Biochemist: The surface to discuss is a patch of helices and loops where greasy side chains lie beside acidic ones. It belongs to a carrier domain-containing protein from Myxococcia, and the sequence shown may be one domain of a longer protein. The binder is a nanobody, numbered straight along its chain. The structures and the shifts in binding alike are computed, not measured.

Target sequence: MIDPVTLSWYTMSTSKTKTNETDSPLLIMVEHMDRDQTIQKIKEIIAETSKLGINADEVGDEPNVVTRLGLQSTQILEITVELENEFGIEFEDTEITEELWTSVGSLADGITAKKG

Starting nanobody: QVQLVETGGGLVQAGGSLRLSCATSGFTGGIAIRGWYRQAPGKERELVASISFRGSIDYADSVKGRFTISRDNAKNTISLEMNSLKPDDTAVYYCNIRDLLNPGDNNWGQGTQVTVSS

Predicted complex (target, then binder):
């Protein structure tokens, strides 16, 4: 029997059927990583891999991340490899562009697109 | 200022071979696609072969198995070995660098003529 609170929550969430909370929360917890979590991980990787002596918060969300941080091509390639490893993806060489590298948001969107 | 200089063109009989070379100076980017394009009279310029900064190679279908692109990073050159040449391969061949991080920087050589006679 599904109580009214569970039904109300269920219609607001990803499912309309009367189910217990076990199915939906488990799937979300195992494989889901929202955009903010992805961006935070990208910032951590940039800060660590670039060796600029900055923390993740100092990477920032603003456009022109390559220019703002003074990243060289070798650092960009190293960071790209670490992103591929972390997220289990592989960018095509033609995808490693100014457009992808506009911001941490652009990187997050590119990673999400590769995960399918 | 980026400069690209093609060499190795000329007249060759069908079935013959040529090796084109492209010397690059003034290019400092590390993330680029380098390649060979060709343009025959009355036709649009088309991709022949390309090689990326990570070494990924792409060929036009019409040249697969006959042409080989290679790169010498120490000399800042790329080469195109052309075997089993056909009259349809007659064109001006252009060297190109496409800088993926600076899309306005699309650099071309002046071209070298390849003429394949029957």
């Amino acid at each position: 029997m599904i109580d009214p609170v569970t039904l109300s929550w269920y219609t607001m969430s990803t499912s309309k059927t009367k189910t217990n909370e076990t199915d939906s929360p488990l799937l979300i917890m195992v494989e889901h990583m929202d955009r903010d979590q992805t961006i935070q991980k990208i910032k951590e990787i940039i800060a660590e891999t670039s060796k600029l002596g900055i923390n993740a918060d100092e990477v920032g969300d603003e456009p022109n991340v390559v220019t703002r941080l003074g990243l060289q091509s070798t650092q960009i390639l190293e960071i790209t490899v670490e992103l591929e490893n972390e997220f289990g993806i592989e960018f095509e060489d033609t995808e490693i562009t100014e457009e992808l590298w506009t911001s941490v948001g652009s990187l997050a969107d590119g990673i999400t697109a590769k995960k399918g | 200022q980026v400069q690209l200089v093609e060499t190795g063109g000329g007249l060759v009989q069908a079935g013959g071979s040529l090796r084109l070379s492209c010397a690059t100076s003034g290019f400092t980017g590390g993330i680029a696609i380098r390649g060979w394009y060709r343009q025959a009279p009355g036709k649009e310029r088309e991709l022949v072969a390309s090689i990326s900064f990570r070494g990924s190679i792409d060929y036009a279908d019409s040249v697969k198995g006959r042409f080989t692109i290679s790169r010498d990073n120490a000399k800042n050159t790329i080469s195109l070995e052309m075997n089993s040449l056909k009259p349809d391969d007659t064109a001006v061949y252009y060297c190109n660098i496409r800088d993926l991080l600076n899309p306005g920087d699309n650099n071309w050589g002046q071209g070298t003529q390849v003429t394949v006679s029957s």

Which parts of the nanobody meet that surface?

Structural biologist: All three binding loops do. In CDR1, Gly30 makes a backbone hydrogen bond to the target's Ser73, and Ile31 packs against the target's Ser73, Ile76, Leu77 and Ile96. In CDR2, Ser52 hydrogen-bonds to the target's Asp93, Phe53 sits on Leu77, Asp93 and Ile96, and Arg54 forms salt bridges with Glu84 and Asp93. In CDR3, Leu100 and Leu101 pack on the target's Thr97, and Pro103 rests on Glu98.

Biochemist: The first round is Ile31Leu, in CDR1. The isoleucine touches the target's Ser73, Ile76, Leu77 and Ile96. What does the replacement do?

Structural biologist: It is predicted to bind more weakly, so the starting design remains the best design so far. Leu31 keeps Ser73 and Leu77 but loses Ile76 and Ile96, and the neighboring Gly30 loses its hydrogen bond to Ser73. The two side chains are equally greasy, so shape probably matters here.

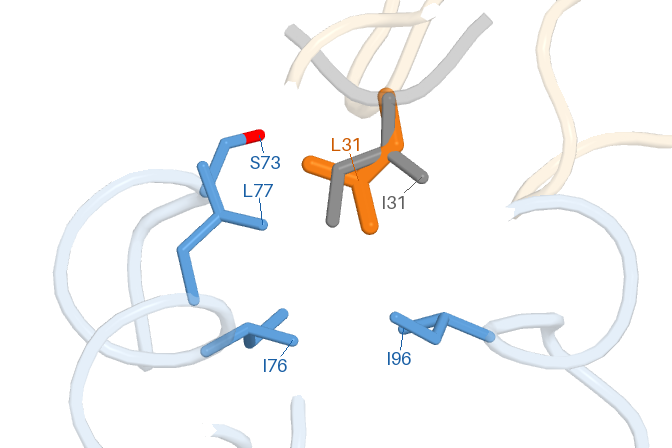
Ile31Leu in close-up, with the old side chain gray, the new one orange and the target's Ser73, Ile76, Leu77 and Ile96 blue. Only one of the repeated predictions is pictured each time, with dashes for its possible hydrogen bonds; the text follows the consensus of the predictions, so the two can differ.

Biochemist: Next is Phe53Asn, in CDR2, where the phenylalanine lies against the target's Leu77, Asp93 and Ile96.

Structural biologist: This one comes out far behind in the prediction and is dropped. The model no longer places the nanobody reliably, so there are no new contacts to read. A likely reason is that asparagine is smaller and polar, a poor match for Leu77 and Ile96.

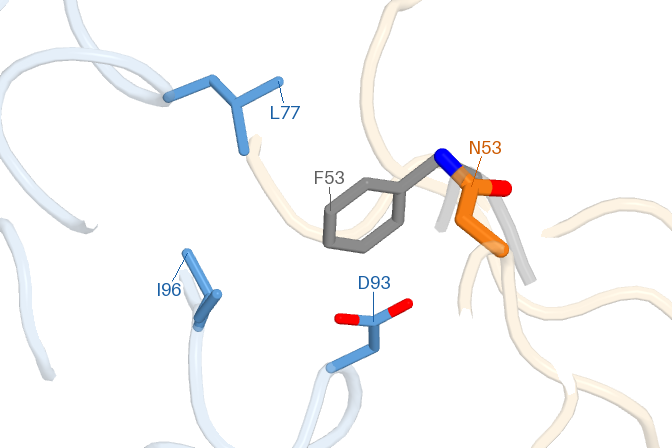
Phe53Asn in close-up, with the target's Leu77, Asp93 and Ile96.

Biochemist: Ser56Glu is also in CDR2. The serine only grazes the target's Asp93.

Structural biologist: The replacement is computed to be unfavorable, though not drastically so, and the start still stands. Glu56 does gain contacts: it packs on Asp93 and hydrogen-bonds to that residue's backbone, while the backbone of the binder's Arg54 also bonds to Asp93. But it brings a negative charge close to the target's Glu92 and Asp93, and that repulsion may outweigh the gains.

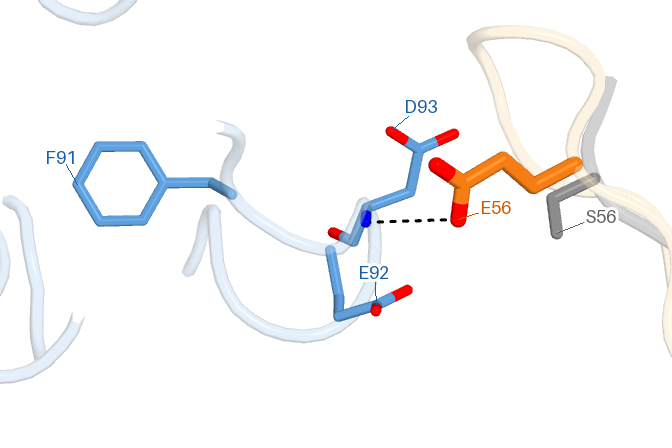
Ser56Glu in close-up, with the target's Phe91, Glu92 and Asp93.

Biochemist: Then Arg54Lys. The arginine pairs with the target's Glu84 and Asp93, and its side chain hydrogen-bonds to the backbone of Phe91. Lysine keeps the positive charge.

Structural biologist: Even so, it is predicted to destabilize the complex badly, and arginine stays. No dependable placement emerges. Charge alone seems not to be enough; arginine's larger head group can serve several partners at once, which lysine probably does less well.

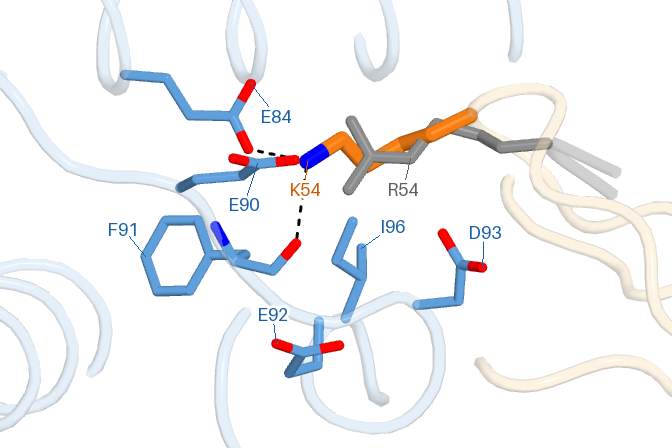
Arg54Lys in close-up, with the target's Glu84, Glu90, Phe91, Glu92, Asp93 and Ile96.

Biochemist: The following round joins three replacements, Phe53Ile/Arg54Thr/Leu100Val. They alter the residue on Leu77, Asp93 and Ile96, the one paired with Glu84 and Asp93, and a CDR3 leucine that packs on Thr97 and shares a backbone-to-backbone hydrogen bond with Glu98.

Structural biologist: The triple change is predicted to bind much more weakly, and none of it is kept. The nanobody has no trustworthy position in the model. Losing the positive charge at 54 could contribute, but the round can't separate the three effects.

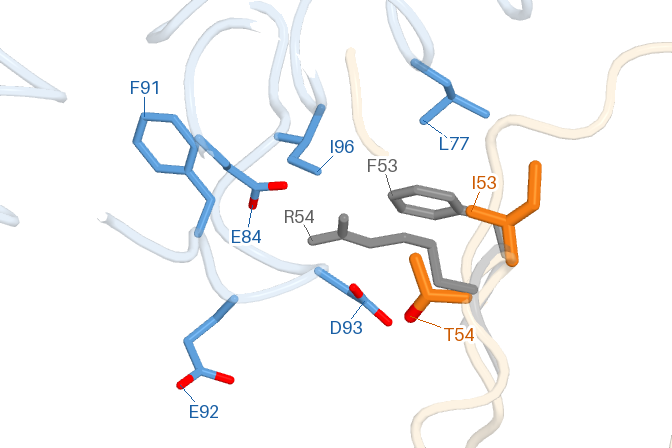
Arg54Thr and Phe53Ile laid onto the earlier design's pose, with the target's Leu77, Glu84, Phe91, Glu92, Asp93 and Ile96.

Biochemist: Another triple, Gly55Arg/Leu101Ala/Pro103Trp. Gly55 has only slight contact with the target's Asp93, Leu101 packs on Thr97, and Pro103 packs on Glu98.

Structural biologist: The prediction puts it far behind, so the starting residues stay. Again the interface can't be modelled with confidence. Alanine offers less greasy surface than leucine and tryptophan is much bulkier than proline, but which change does the harm is unknown.

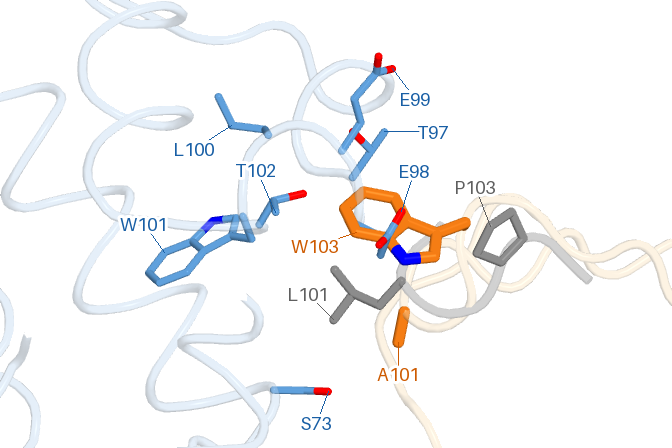
Pro103Trp and Leu101Ala laid onto the earlier design's pose, with the target's Ser73, Thr97, Glu98, Glu99, Leu100, Trp101 and Thr102.

Biochemist: Now CDR2 alone, with Ser52Gly/Phe53Ile/Arg54Met. The serine hydrogen-bonds to and packs on the target's Asp93, and the other two hold the contacts already described.

Structural biologist: Together they are computed to be strongly unfavorable, and the best design so far is unchanged. The predicted pose falls apart. Two polar or charged partners for Asp93 are gone, which may explain it, though no single replacement can be blamed.

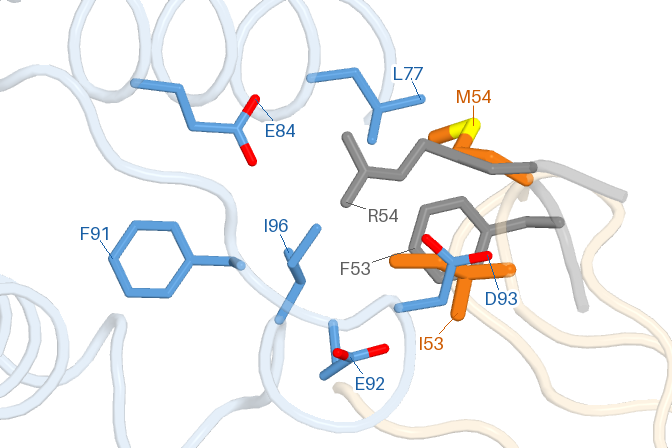
Arg54Met and Phe53Ile laid onto the earlier design's pose, with the target's Leu77, Glu84, Phe91, Glu92, Asp93 and Ile96.

Biochemist: Leu101Val comes by itself. This CDR3 leucine packs on the target's Thr97.

Structural biologist: For so modest an edit the predicted loss of binding is large, and leucine is retained. The model gives no firm placement. Valine is still greasy but shorter, so it may not reach the surface as well.

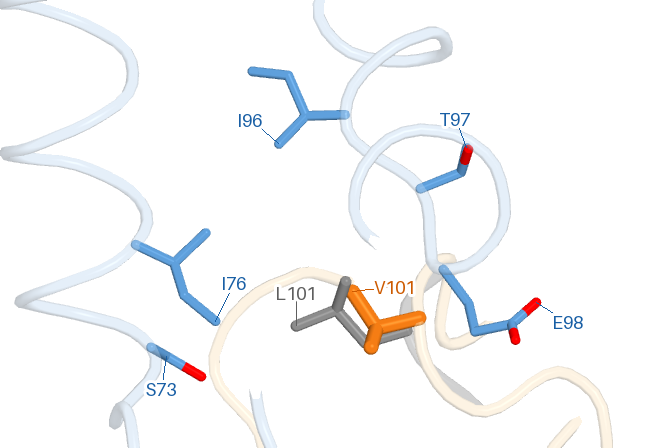
Leu101Val laid onto the earlier design's pose, with the target's Ser73, Ile76, Ile96, Thr97 and Glu98.

Biochemist: One residue earlier, Leu100Gly. The leucine packs on Thr97, and its backbone bonds to the backbone of the target's Glu98.

Structural biologist: It is predicted to bind far more weakly and goes no further. The binding mode is no longer defined. Glycine has no side chain to pack on Thr97, and its flexibility may also unsettle the loop.

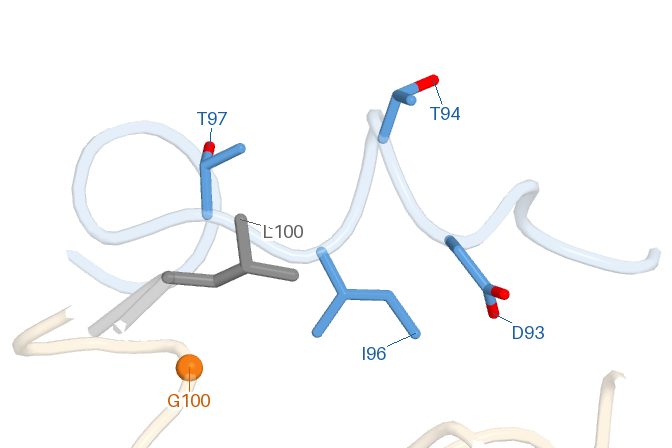
Leu100Gly in close-up, with the target's Asp93, Thr94, Ile96 and Thr97.

Biochemist: Arg54Gln returns to the residue that pairs with Glu84 and Asp93 and bonds to the backbone of Phe91. Glutamine is polar but neutral.

Structural biologist: That replacement is predicted to destabilize the complex severely, so Arg54 remains. No reliable contacts can be listed. Glutamine can still hydrogen-bond but cannot form a salt bridge with the two acids, which is the probable weakness.

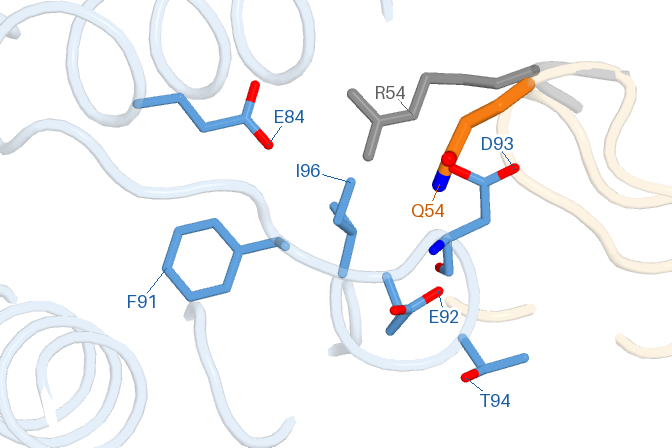
Arg54Gln laid onto the earlier design's pose, with the target's Glu84, Phe91, Glu92, Asp93, Thr94 and Ile96.

Biochemist: Leu100Thr puts a smaller, partly polar side chain where leucine packs on Thr97 and the backbone meets Glu98.

Structural biologist: It, too, falls well behind in the prediction, and Leu100 is kept. The modelled interface is not dependable. Threonine has less greasy surface to offer, which could be what is missing.

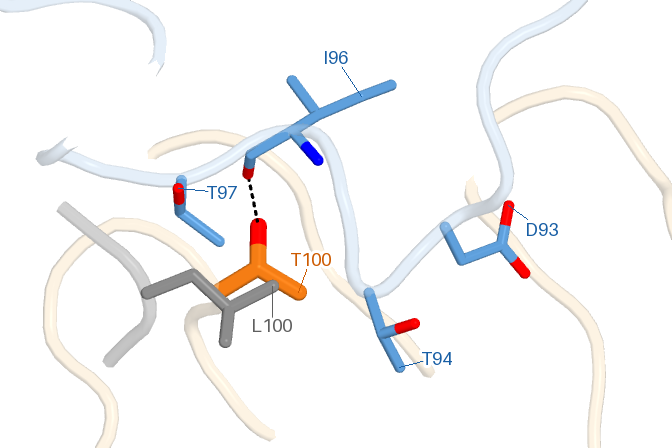
Leu100Thr in close-up, with the target's Asp93, Thr94, Ile96 and Thr97.

Biochemist: Arg54Tyr swaps the positive charge, with its links to Glu84, Asp93 and the backbone of Phe91, for an aromatic ring.

Structural biologist: The exchange is computed to be highly unfavorable and is not carried forward. The pose is lost once more. Tyrosine is large, but it has no positive charge to answer Glu84 and Asp93.

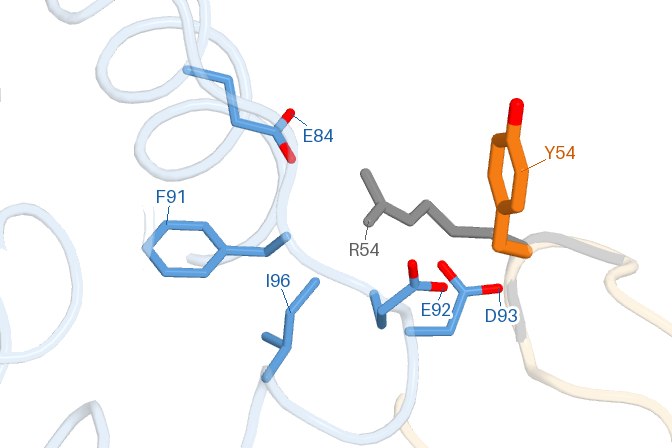
Arg54Tyr laid onto the earlier design's pose, with the target's Glu84, Phe91, Glu92, Asp93 and Ile96.

Biochemist: Arg54Tyr also appears in a triple, Arg54Tyr/Ser56Arg/Leu101Tyr. It moves a positive charge to position 56, where serine only brushes Asp93, and replaces the leucine on Thr97 with an aromatic residue.

Structural biologist: The combination is predicted to bind much more weakly, so the starting design still leads. There is no credible arrangement to describe. Since Arg54Tyr is just as poorly predicted alone, the arginine at 56 evidently doesn't make up for it; the separate effects of Ser56Arg and Leu101Tyr stay hidden.

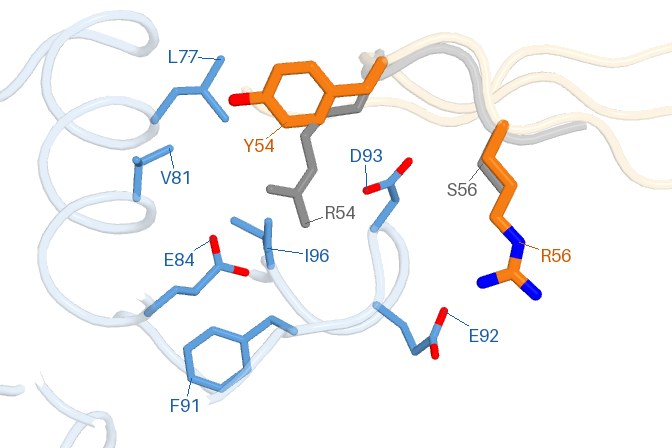
Arg54Tyr and Ser56Arg laid onto the earlier design's pose, with the target's Leu77, Val81, Glu84, Phe91, Glu92, Asp93 and Ile96.

Biochemist: Ser52Asp is a single replacement in CDR2, at the serine that hydrogen-bonds to and packs on the target's Asp93.

Structural biologist: It lands far behind in the prediction, and the serine stays. The model cannot settle the nanobody on the surface. Aspartate sets one negative charge against another, so repulsion is the likely cause.

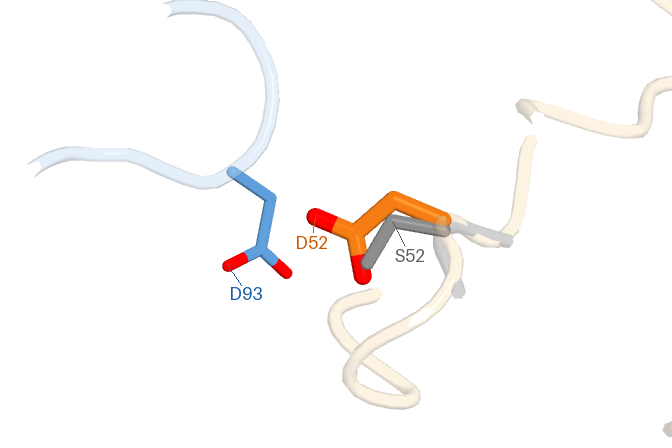
Ser52Asp laid onto the earlier design's pose, with the target's Asp93.

Biochemist: Leu101Met goes back to CDR3, where leucine packs on Thr97 alone.

Structural biologist: Here the complex is predicted to be much more stable, and Met101 enters the best design so far. It still packs on Thr97 and adds the target's Glu98 and Trp101. Methionine is greasy like leucine but longer and more flexible, which probably helps it reach them.

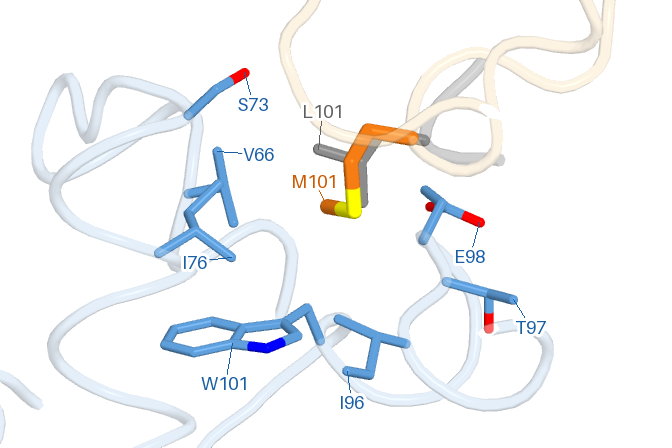
Leu101Met in close-up, with the target's Val66, Ser73, Ile76, Ile96, Thr97, Glu98 and Trp101.

Biochemist: With Met101 in place, Gly30Val changes CDR1. The glycine's only listed contact is its backbone hydrogen bond to Ser73.

Structural biologist: The replacement comes out ahead in the prediction, by a plain margin, and is kept alongside Met101. Val30 packs on Ser73, though the backbone hydrogen bond is no longer seen, and Met101 now also touches the target's Ile76. Valine supplies a greasy side chain where glycine has none, a plausible source of the gain.

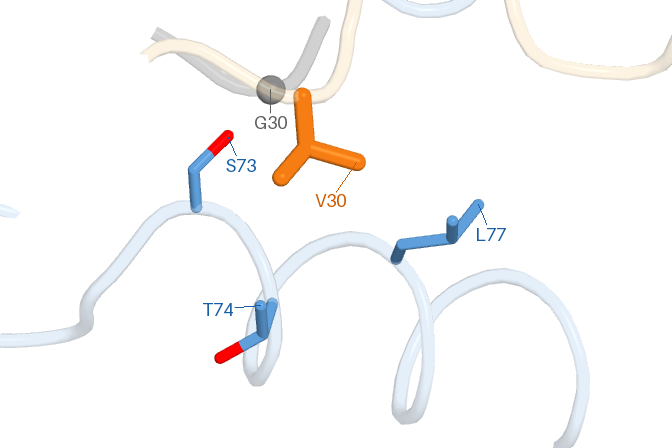
Gly30Val in close-up, with the target's Ser73, Thr74 and Leu77.

Biochemist: Onto that design goes Gly29Glu/Phe53Met/Ile57Leu. Gly29 scarcely meets Ser73, Phe53 covers Leu77, Asp93 and Ile96, and Ile57 has no lasting contact with the target.

Structural biologist: As a set they are predicted to bind more tightly, again plainly, and all three are carried forward. Glu29 hydrogen-bonds to and packs on Ser73. Met53 keeps Asp93 and Ile96 but gives up Leu77, and Leu57 still touches nothing steadily. Elsewhere, Val30 reaches Thr74 and Ile31 packs on Ser73. The new Glu29 contacts may help, but the gain can't be assigned to one replacement.

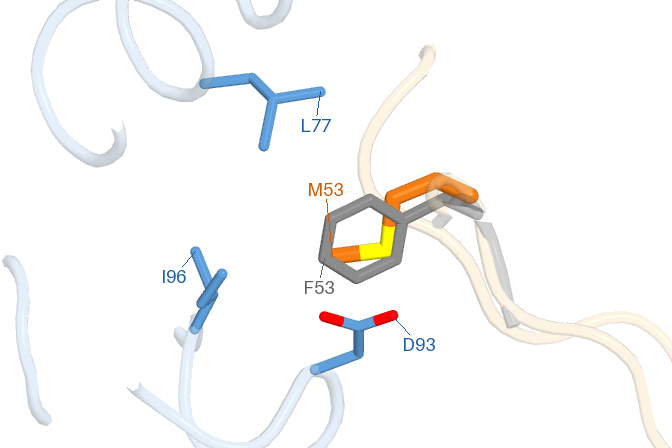
Phe53Met in close-up, with the target's Leu77, Asp93 and Ile96.

Biochemist: Ile31Val tests the CDR1 isoleucine again, in this newer design. It packs on Ser73, Ile76, Leu77 and Ile96.

Structural biologist: It is predicted to bind far more weakly, and Ile31 is retained. Val31 packs on Ser73 and Ile96 and gains a backbone hydrogen bond to Ser73, but Ile76 and Leu77 are lost. The smaller side chain probably covers too little of the greasy patch.

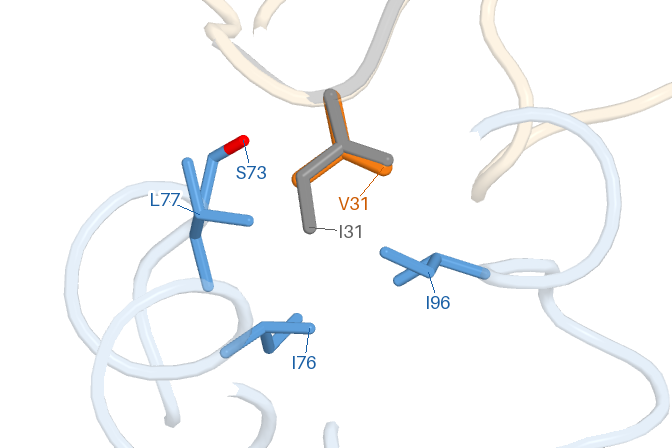
Ile31Val in close-up, with the target's Ser73, Ile76, Leu77 and Ile96.

Biochemist: Which design stands as the overall best?

Structural biologist: The one carrying Gly29Glu, Gly30Val, Phe53Met, Ile57Leu and Leu101Met, which is predicted to bind much more tightly than the start.

Best design: QVQLVETGGGLVQAGGSLRLSCATSGFTEVIAIRGWYRQAPGKERELVASISMRGSLDYADSVKGRFTISRDNAKNTISLEMNSLKPDDTAVYYCNIRDLMNPGDNNWGQGTQVTVSS

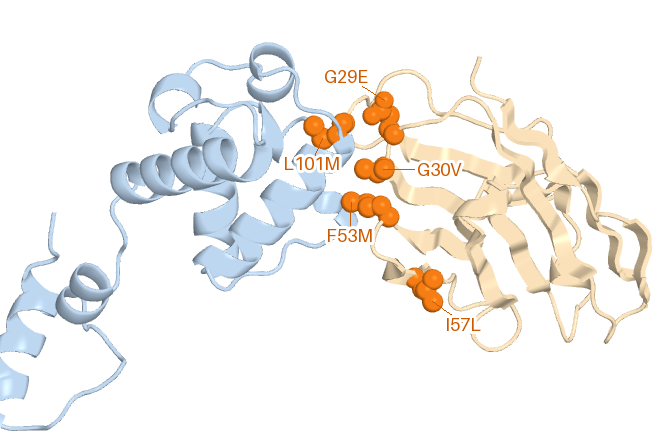
The whole final complex, with the target pale blue, the nanobody pale orange and the side chains that differ from the start shown as orange spheres.

Biochemist: So what does this target want from a binder?

Structural biologist: The predictions favor a greasy center with a positive charge beside it. Position 31 favors isoleucine: leucine and valine both lose the target's Ile76 and both fall behind. Position 101 favors a long, flexible, greasy side chain; methionine reaches Ile76, Thr97, Glu98 and Trp101, while valine is too short. Leucine at 100 should stay, since glycine and threonine each fail there alone.

Biochemist: And on the acidic side?

Structural biologist: Arginine at 54 is the firmest requirement. Lysine, glutamine and tyrosine each fare far worse alone, so neither charge, polarity nor size suffices by itself. Serine suits 52, next to Asp93, and added negative charge is best avoided there and at 56. Glutamate is tolerated at 29, near Ser73, but only as part of a favorable set.

Biochemist: What stays open?

Structural biologist: At 53, asparagine is poor and methionine is acceptable within that same set; isoleucine appears only beside changes to Arg54, so it remains unjudged. Valine at 30 is favored over glycine. Positions 55, 57 and 103 change only in combinations, so the predictions support no firm rule for them. Whether any of these designs really binds is still unknown.